How a nanobody meets one face of a DUF5659 domain: a question-and-answer guide

An isoleucine lies exposed on a strand of the target, and several side chains of the binder gather over it. Around it the surface is mixed: greasy and aromatic residues on the neighboring strand, arginines and lysines close by, and glutamates among them. A binder for this face has to satisfy all three kinds of neighbor.

The target is a DUF5659 domain-containing protein from Arcobacteraceae, and the binder is a nanobody. Every structure and every verdict on binding here comes from computation; nothing was measured in a laboratory.

Target sequence: MNNKTTHLINILTQLLDGKKLSSIDIRASNSNQYFCTIKNNGIELIEVIKPNLTNRGYHLERRLNLSDDNLKKAKQYLDKLKGIV
Starting nanobody sequence: QVQLQESGGGLVQAGGSLRLSCTASGRTSGILAMGWFRQAPGKEREFVATVDASTGYTDYADSVKGRFTISRDNAKNTVYLQMNSLKPEDTAVYYCAAVRREGEDSYEEKIYWGQGTQVTVSS

Computed backbone of the complex, before any changes:
């Protein structure tokens, strides 16, 4: 399992657990590619502007759209990444 | 790359209403979220409201919940801030913000700011 797939599984699992994720403070360019990959697989994310805790700069906070169709797509993609048919 | 133009500011009596507008122009296809911030004299710029460009989901600072409403017109690349029940402490310069994904290969996200519009609430 390569690093990209491992990151996608981790991110998608947290999103399915209802967590809010941001990439701006730590690895904005690396984390952004994974959010783009998730969206390109037809999974809808809610993205809103939040200030950083340090009051300098801003980030996008992301969470999964909780519609039944979107949850089904997200779970199916997670199973695919894990090799579950 | 993105230009933001605010309008709708002015002088209003306490308890009154104003509606701010912000129109995005330029390379707007990559905008992921828009929002409003404000800065009162001698204070730091603070978050007011935000809207997701794709889903329309909104969020607000606690100080404005129930009084302010952010909305978006996708066809015009415009966001609005309806401000009701205005108080003197709402007096500030209000700034429009947009976060855009910059290019497919870089995955960078950049925030753009408008010039700001003054809102003055008199008692």
């Amino acid at each position: 399992m390569n690093n990209k797939t491992t990151h996608l599984i981790n991110i998608l699992t947290q999103l399915l657990d209802g967590k809010k994720l941001s990439s701006i403070d730590i690895r904005a360019s690396n984390s952004n590619q994974y959010f783009c990959t998730i969206k390109n697989n037809g999974i809808e994310l809610i993205e809103v502007i939040k200030p950083n805790l340090t009051n300098r700069g801003y980030h996008l906070e992301r969470r999964l759209n909780l519609s039944d169709d979107n949850l089904k797509k997200a779970k199916q993609y997670l199973d695919k990444l894990k090799g579950i048919v | 790359q993105v230009q933001l133009q605010e309008s709708g500011g002015g002088l209003v009596q306490a308890g009154g209403s104003l509606r701010l507008s912000c129109t995005a122009s330029g390379r707007t296809s990559g905008i992921l979220a828009m929002g409003w911030f404000r800065q009162a004299p001698g204070k730091e710029r603070e978050f007011v409201a935000t809207v997701d460009a794709s889903t329309g989901y909104t969020d607000y600072a606690d100080s404005v919940k129930g009084r302010f409403t952010i909305s978006r017109d996708n066809a015009k690349n415009t966001v609005y801030l309806q401000m009701n029940s205005l108080k003197p402490e709402d007096t500030a310069v209000y700034y429009c913000a947009a976060v855009r994904r910059e290019g497919e290969d870089s995955y960078e996200e950049k925030i753009y700011w408008g010039q700001g519009t003054q809102v003055t609430v008199s008692s």

Residues are numbered sequentially along each chain, not by an antibody scheme. The isoleucine is target Ile49. In the starting model, binder Ala33, Phe37, Thr50 and Val99 all reach it. Binder Leu32 rests on target Leu60, and binder Asp52 hydrogen-bonds to the backbone of target Glu47. Binder Tyr57 contacts target Ile46 and Arg63, while binder Asp59 and Glu109 form salt bridges with target Lys50 and Arg62. Each trial below changes the running best, which at first is the starting design.

1. Q: In trial 1, the CDR1 substitution L32E puts an acid where a greasy side chain was. How does it fare?
A: It ranks worse, so the running best keeps Leu32. The leucine sits against target Leu60. Glu32 still touches that residue and gains a salt bridge with target Lys39, but it also comes near target Glu47, an acid like itself. A likely reason is that this repulsion, and a charge set beside a greasy leucine, cost more than the new salt bridge returns.

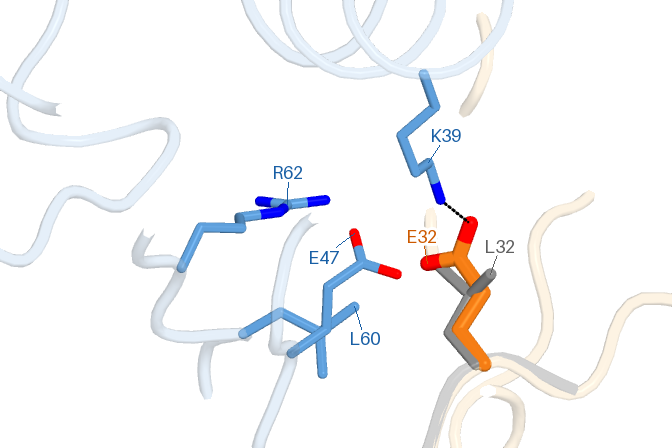
L32E at binder position 32, with the old side chain in gray, the new one in orange, and target Lys39, Glu47, Leu60 and Arg62 in blue. In every panel, a dashed line is a polar contact in that particular model; a bond that most other predictions lack is treated as absent in the text.

2. Q: Trial 2 makes the CDR2 substitution Y57H, a smaller ring for a larger one. What happens?
A: The calculation sees almost no difference, and the running best keeps Tyr57. The tyrosine touches target Ile46 and Arg63 and hydrogen-bonds to the arginine. His57 holds on to Ile46 but loses Arg63 altogether. The contacts alone would suggest a loss, so they do not explain the near tie.

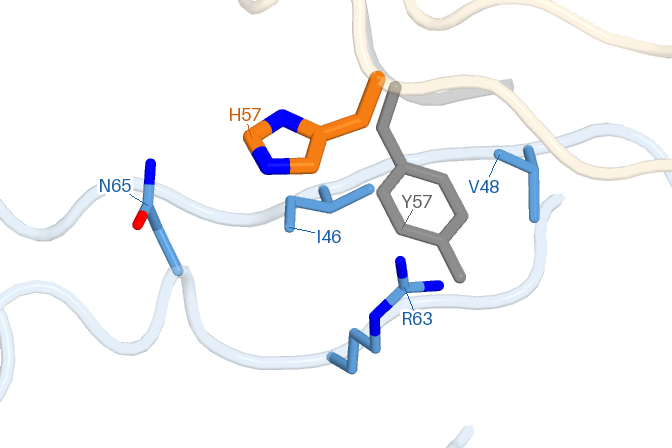
Y57H at binder position 57, with target Ile46, Val48, Arg63 and Asn65.

3. Q: In trial 3, the CDR2 substitution D52N removes a negative charge while barely changing the side chain's size. Does the design gain or lose?
A: It scores below the running best, so Asp52 stays. Asn52 keeps the contacts with target Ile46 and Glu47, and still hydrogen-bonds to the backbone of Glu47. It even removes the like charge that Asp52 holds near that glutamate. Elsewhere, binder Tyr57 loses its packing against target Arg63. That is a small change, and the contacts do not fully account for the result.

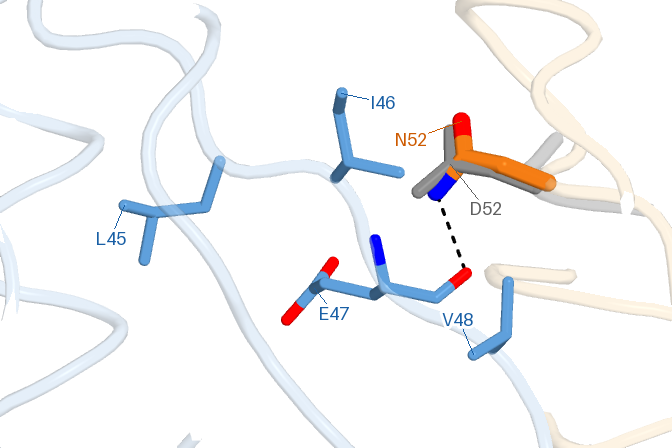
D52N at binder position 52, with target Leu45, Ile46, Glu47 and Val48.

4. Q: Trial 4 pairs L32I in CDR1 with E109K in CDR3, the second reversing a charge. What is the verdict?
A: The pair is strongly disfavored by the calculation, and neither substitution is kept. The binder is no longer placed with confidence, so no new contacts can be read. Before the change, Glu109 touched target Asn32 and formed a salt bridge with target Arg62. A lysine there would face an arginine of the same charge, which may be part of the trouble, though the trial cannot separate it from L32I.

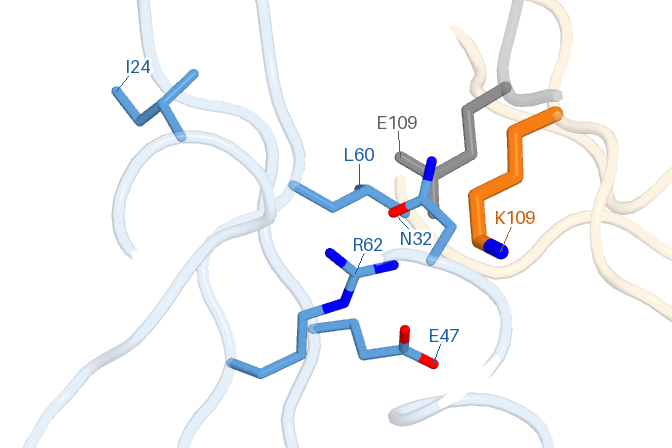
E109K at binder position 109, with target Ile24, Asn32, Glu47, Leu60 and Arg62.

5. Q: Trial 5 combines A53W in CDR2 with V99I in CDR3, both enlarging a greasy side chain. How does the pair do?
A: It ranks better, and both substitutions join the running best. Val99 already lay against target Ile49 and Leu60; Ile99 keeps both and adds target His59. Position 53 has no steady contact with the target, either as alanine or as tryptophan. The visible gain is therefore at position 99, where a slightly larger greasy side chain plausibly covers more of the surface, but the two changes were never tried apart.

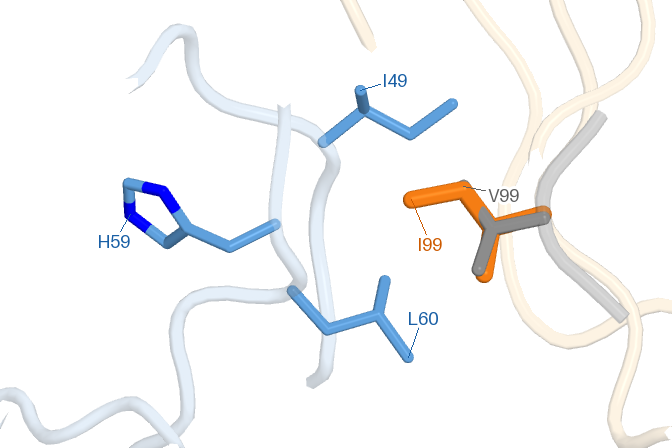
V99I at binder position 99, with target Ile49, His59 and Leu60.

6. Q: Trial 6 returns to CDR2 with D52A, cutting the side chain back to a methyl group. What follows?
A: The modelled interface deteriorates, and Asp52 remains in the running best. The aspartate's hydrogen bond to the backbone of target Glu47 disappears, and Ala52 makes only faint contact with target Ile46, Glu47 and Val48. Alanine is probably too short, and has no polar group, to replace what is lost.

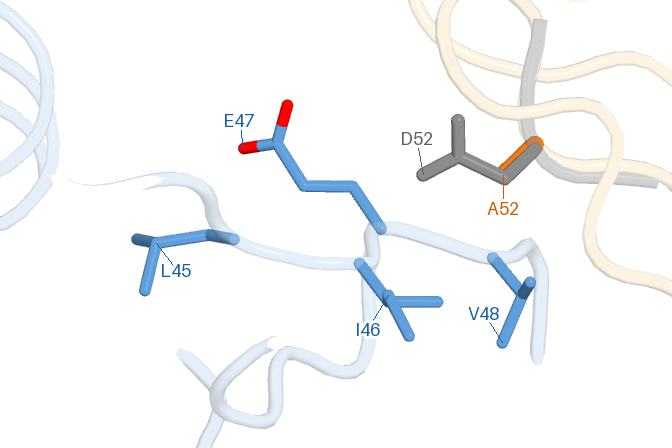
D52A at binder position 52, with target Leu45, Ile46, Glu47 and Val48.

7. Q: In trial 7, the CDR1 substitution A33S adds a single hydroxyl group. Is that enough to matter?
A: Yes: it is predicted to strengthen binding, and Ser33 enters the running best. The serine keeps the alanine's contacts with target Val48 and Ile49 and adds a hydrogen bond to the backbone of Ile49. Binder Phe37 also picks up target Pro51. The likely reason is that serine is small enough to keep the fit while supplying a polar group.

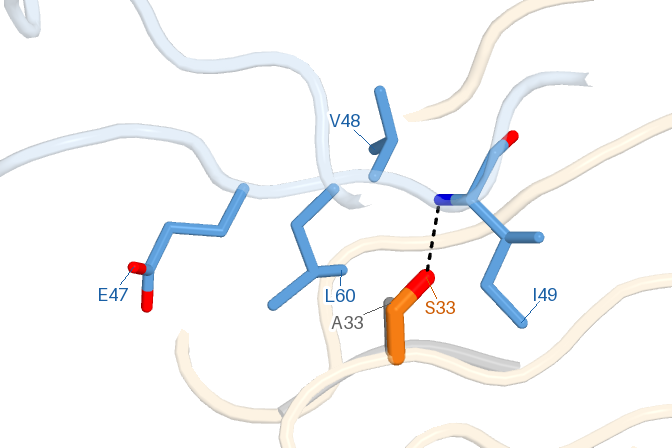
A33S at binder position 33, with target Glu47, Val48, Ile49 and Leu60.

8. Q: Trial 8 makes the CDR1 substitution G35L, giving a bare position a bulky side chain. What does the model say?
A: This design scores far below the running best, which keeps Gly35. The glycine only grazes target Ile49, and with leucine in its place the model no longer settles on a reliable arrangement. Leucine may simply be too large for a position so close to the strand.

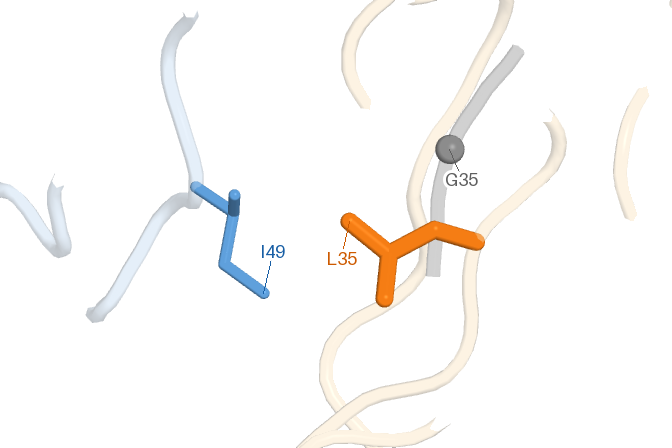
G35L at binder position 35, with target Ile49.

9. Q: Trial 9 joins L32N in CDR1 with A98D in CDR3, making two greasy positions polar. Where does the design land?
A: Much worse, and both substitutions are dropped. Binder Asn32 gains a hydrogen bond to target Glu47 and still touches target Leu60, while Asp98 loses the slight contact Ala98 had with target Ile49. Farther off, binder Phe47 lets go of target Lys50, and binder Glu109 loses its hydrogen bond to target Asn32. Placing an acid near a greasy isoleucine may hurt, but the pair was tested only together.

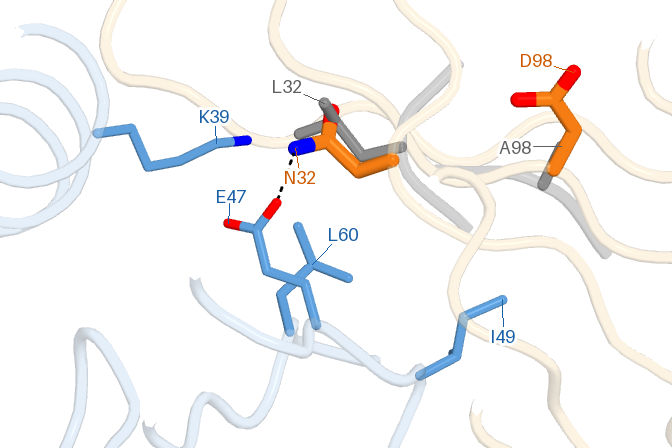
L32N and A98D at binder positions 32 and 98, with target Lys39, Glu47, Ile49 and Leu60.

10. Q: In trial 10, the CDR3 substitution I99E swaps a greasy side chain for a charged one. Does the design hold up?
A: No, it is predicted to weaken binding, and Ile99 stays. Glu99 still reaches target Ile49 and Leu60 but gives up target His59, and binder Phe37 loses target Pro51. A charged group pressed against greasy neighbors is a likely cause, since it gains no partner there to repay it.

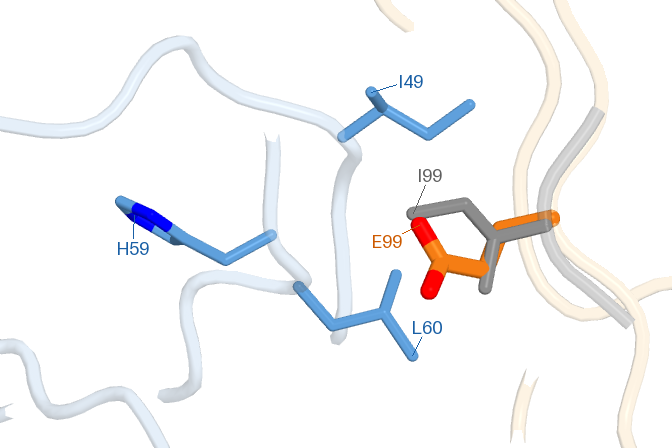
I99E at binder position 99, with target Ile49, His59 and Leu60.

11. Q: Trial 11 makes the CDR2 substitution T55I, trading a small polar side chain for a greasy one. What is the result?
A: The design scores above the running best and replaces it, now carrying Ile55. In the previous model Thr55 made only light contact with target Glu44 and Ile46. Ile55 settles firmly against Ile46 and also reaches target Asn65. Binder Glu109 loses its hydrogen bond to target Asn32, while binder Arg101 is no longer close to the like charge of target Lys39. Better greasy contact with Ile46 is the simplest explanation.

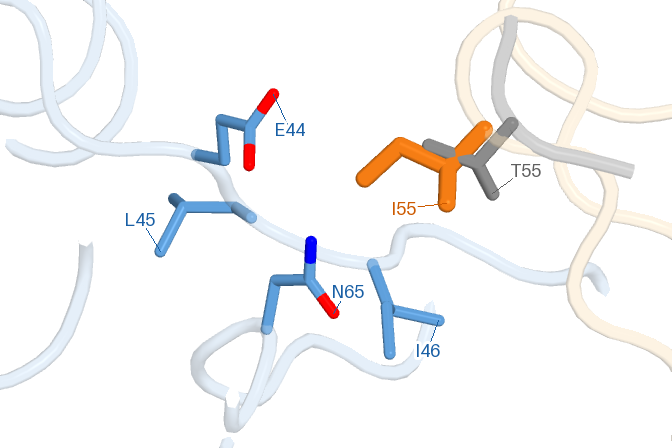
T55I at binder position 55, with target Glu44, Leu45, Ile46 and Asn65.

12. Q: Trial 12 places two charges in CDR2 at once, I55D and Y57R. How is the pair judged?
A: It ranks far worse, so Ile55 and Tyr57 both remain. The model gives no dependable placement, and the old contacts with target Ile46, Arg63 and Asn65 cannot be assumed to survive. Asp55 would lie near target Glu44 and Arg57 near target Arg63, so like charges may repel at both places. Which substitution does more harm is unknown.

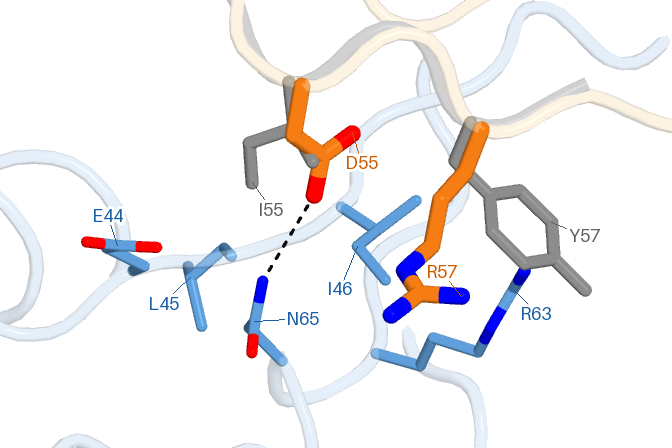
I55D and Y57R at binder positions 55 and 57, with target Glu44, Leu45, Ile46, Arg63 and Asn65.

13. Q: In trial 13, the CDR1 substitution S33F puts a large aromatic ring in place of a small side chain. What comes of it?
A: The calculation disfavors it heavily, and Ser33 is retained. Ser33 touches target Val48 and Ile49 and hydrogen-bonds to the backbone of Ile49. Phenylalanine cannot make that side-chain hydrogen bond and is far bulkier, and the predicted complex loses its confident placement. Lack of room is a reasonable guess.

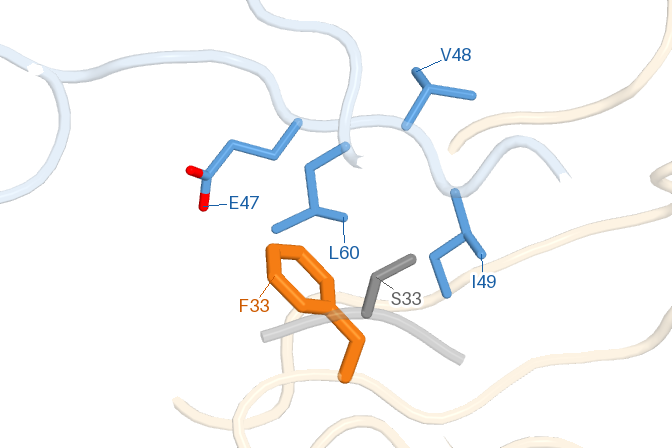
S33F at binder position 33, with target Glu47, Val48, Ile49 and Leu60.

14. Q: Trial 14 makes the CDR3 substitution E108D, shortening an acid without changing its charge. Does anything shift?
A: Hardly: the design ranks level with the running best, which keeps Glu108. Neither acid has a steady contact with the target. Binder Glu109, next door, regains a hydrogen bond to target Asn32, yet the ranking does not move. A like-for-like change at a position away from the contacts would be expected to matter little.

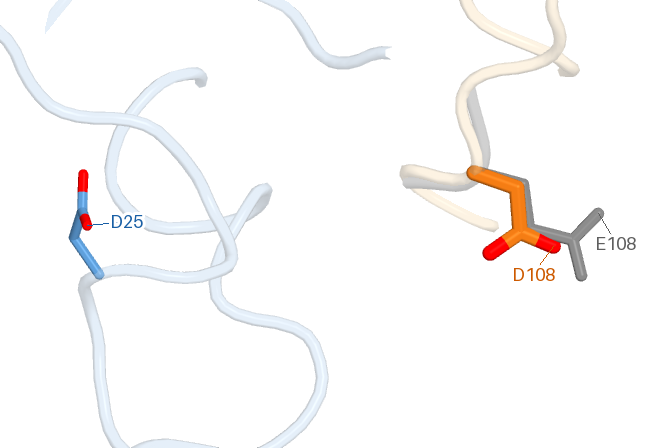
E108D at binder position 108, with target Asp25.

15. Q: In trial 15, the CDR2 substitution T50G strips away a side chain. How does the interface respond?
A: It deteriorates in the model, and Thr50 stays. The threonine rests on target Val48 and hydrogen-bonds to the backbone of target Ile49; Gly50 loses that bond and keeps only a trace of the Val48 contact. Binder Tyr57 also loses target Arg63. New contacts from binder Ile55 to target Glu44 and from binder Ile111 to target Ile49 do not make up for this, probably because glycine has no side chain to offer.

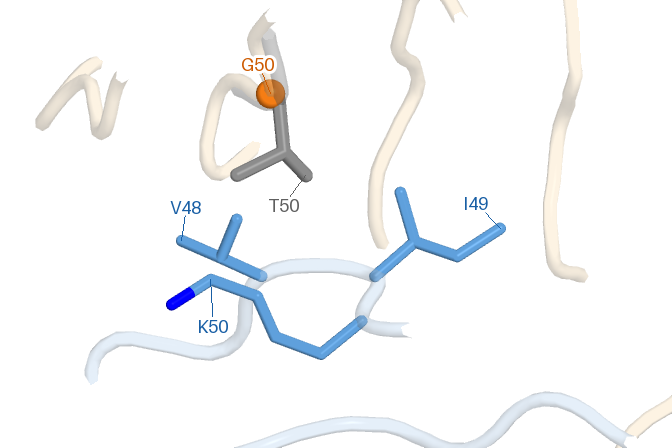
T50G at binder position 50, with target Val48, Ile49 and Lys50.

16. Q: Trial 16 makes the CDR2 substitution D52L, exchanging an acid for a greasy side chain. What is the outcome?
A: Binding is predicted to weaken greatly, so Asp52 is kept. No trustworthy arrangement emerges with Leu52. Leucine cannot form the aspartate's hydrogen bond to the backbone of target Glu47, and its added bulk may also fit poorly.

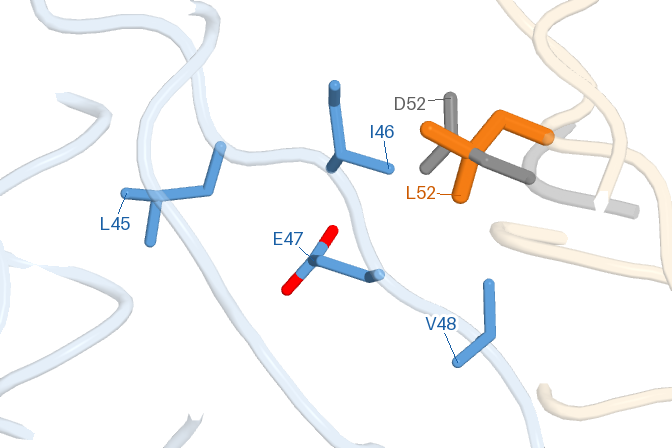
D52L at binder position 52, with target Leu45, Ile46, Glu47 and Val48.

17. Q: Trial 17 combines S33R in CDR1 with Y57L in CDR2. Where does this pair rank?
A: Far below the running best, which is left unchanged. The model cannot place the binder reliably. Arg33 is much larger than the serine it replaces, and Leu57 cannot hydrogen-bond to target Arg63 as Tyr57 does. Either loss could contribute, and the trial does not divide the blame.

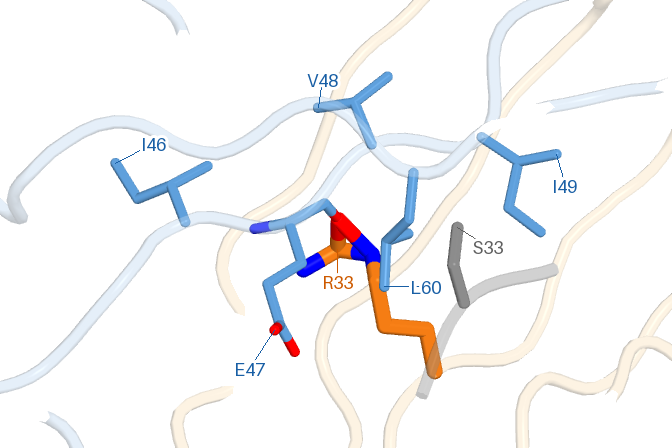
S33R at binder position 33, with target Ile46, Glu47, Val48, Ile49 and Leu60.

The overall best is the design reached in trial 11. It carries A33S, A53W, T55I and V99I, ranks far better than the starting design, and has a confidently predicted interface.

Final nanobody sequence: QVQLQESGGGLVQAGGSLRLSCTASGRTSGILSMGWFRQAPGKEREFVATVDWSIGYTDYADSVKGRFTISRDNAKNTVYLQMNSLKPEDTAVYYCAAIRREGEDSYEEKIYWGQGTQVTVSS

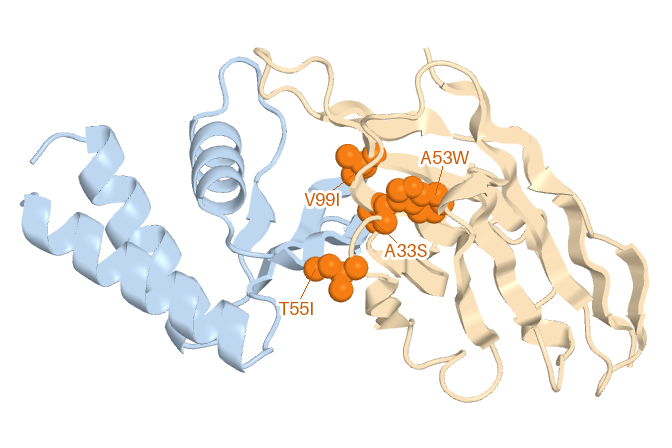
The whole final complex, with the target in pale blue, the binder in pale orange, and the side chains that differ from the start as orange spheres.

What does this target want from a binder? Over target Ile49 and Leu60, the predictions favor a greasy side chain at binder position 99; isoleucine looks best there, though it arrived together with A53W, and glutamate is disfavored. At position 33 they favor something small that can hydrogen-bond to the strand's backbone. Serine does this, while phenylalanine fails, as does arginine in a paired trial. Gly35 is best left bare, judging by the one replacement tried.

Along CDR2, the predictions favor aspartate at position 52, where asparagine, alanine and leucine all rank lower; because asparagine keeps the same direct contacts, the reason is only partly clear. Threonine at 50 beats glycine, and isoleucine at 55 beats threonine by covering target Ile46. Tyrosine at 57 is a sound choice but perhaps not a strict need, since histidine ranked about level in the starting design.

Leucine at 32 outranks glutamate, while its other replacements were tested only in pairs. Glu109 suits target Arg62, and a lysine there is best avoided, though that evidence is also from a pair. Binder Asp59, Tyr107, Ile111 and Trp113 also contact the target but were never varied, so their importance remains open. In general, the predictions favor greasy cover over the greasy patch, hydrogen bonds to the strand's backbone, and acids facing the target's basic residues; they warn against bulk where the binder lies close and against charges set on greasy neighbors.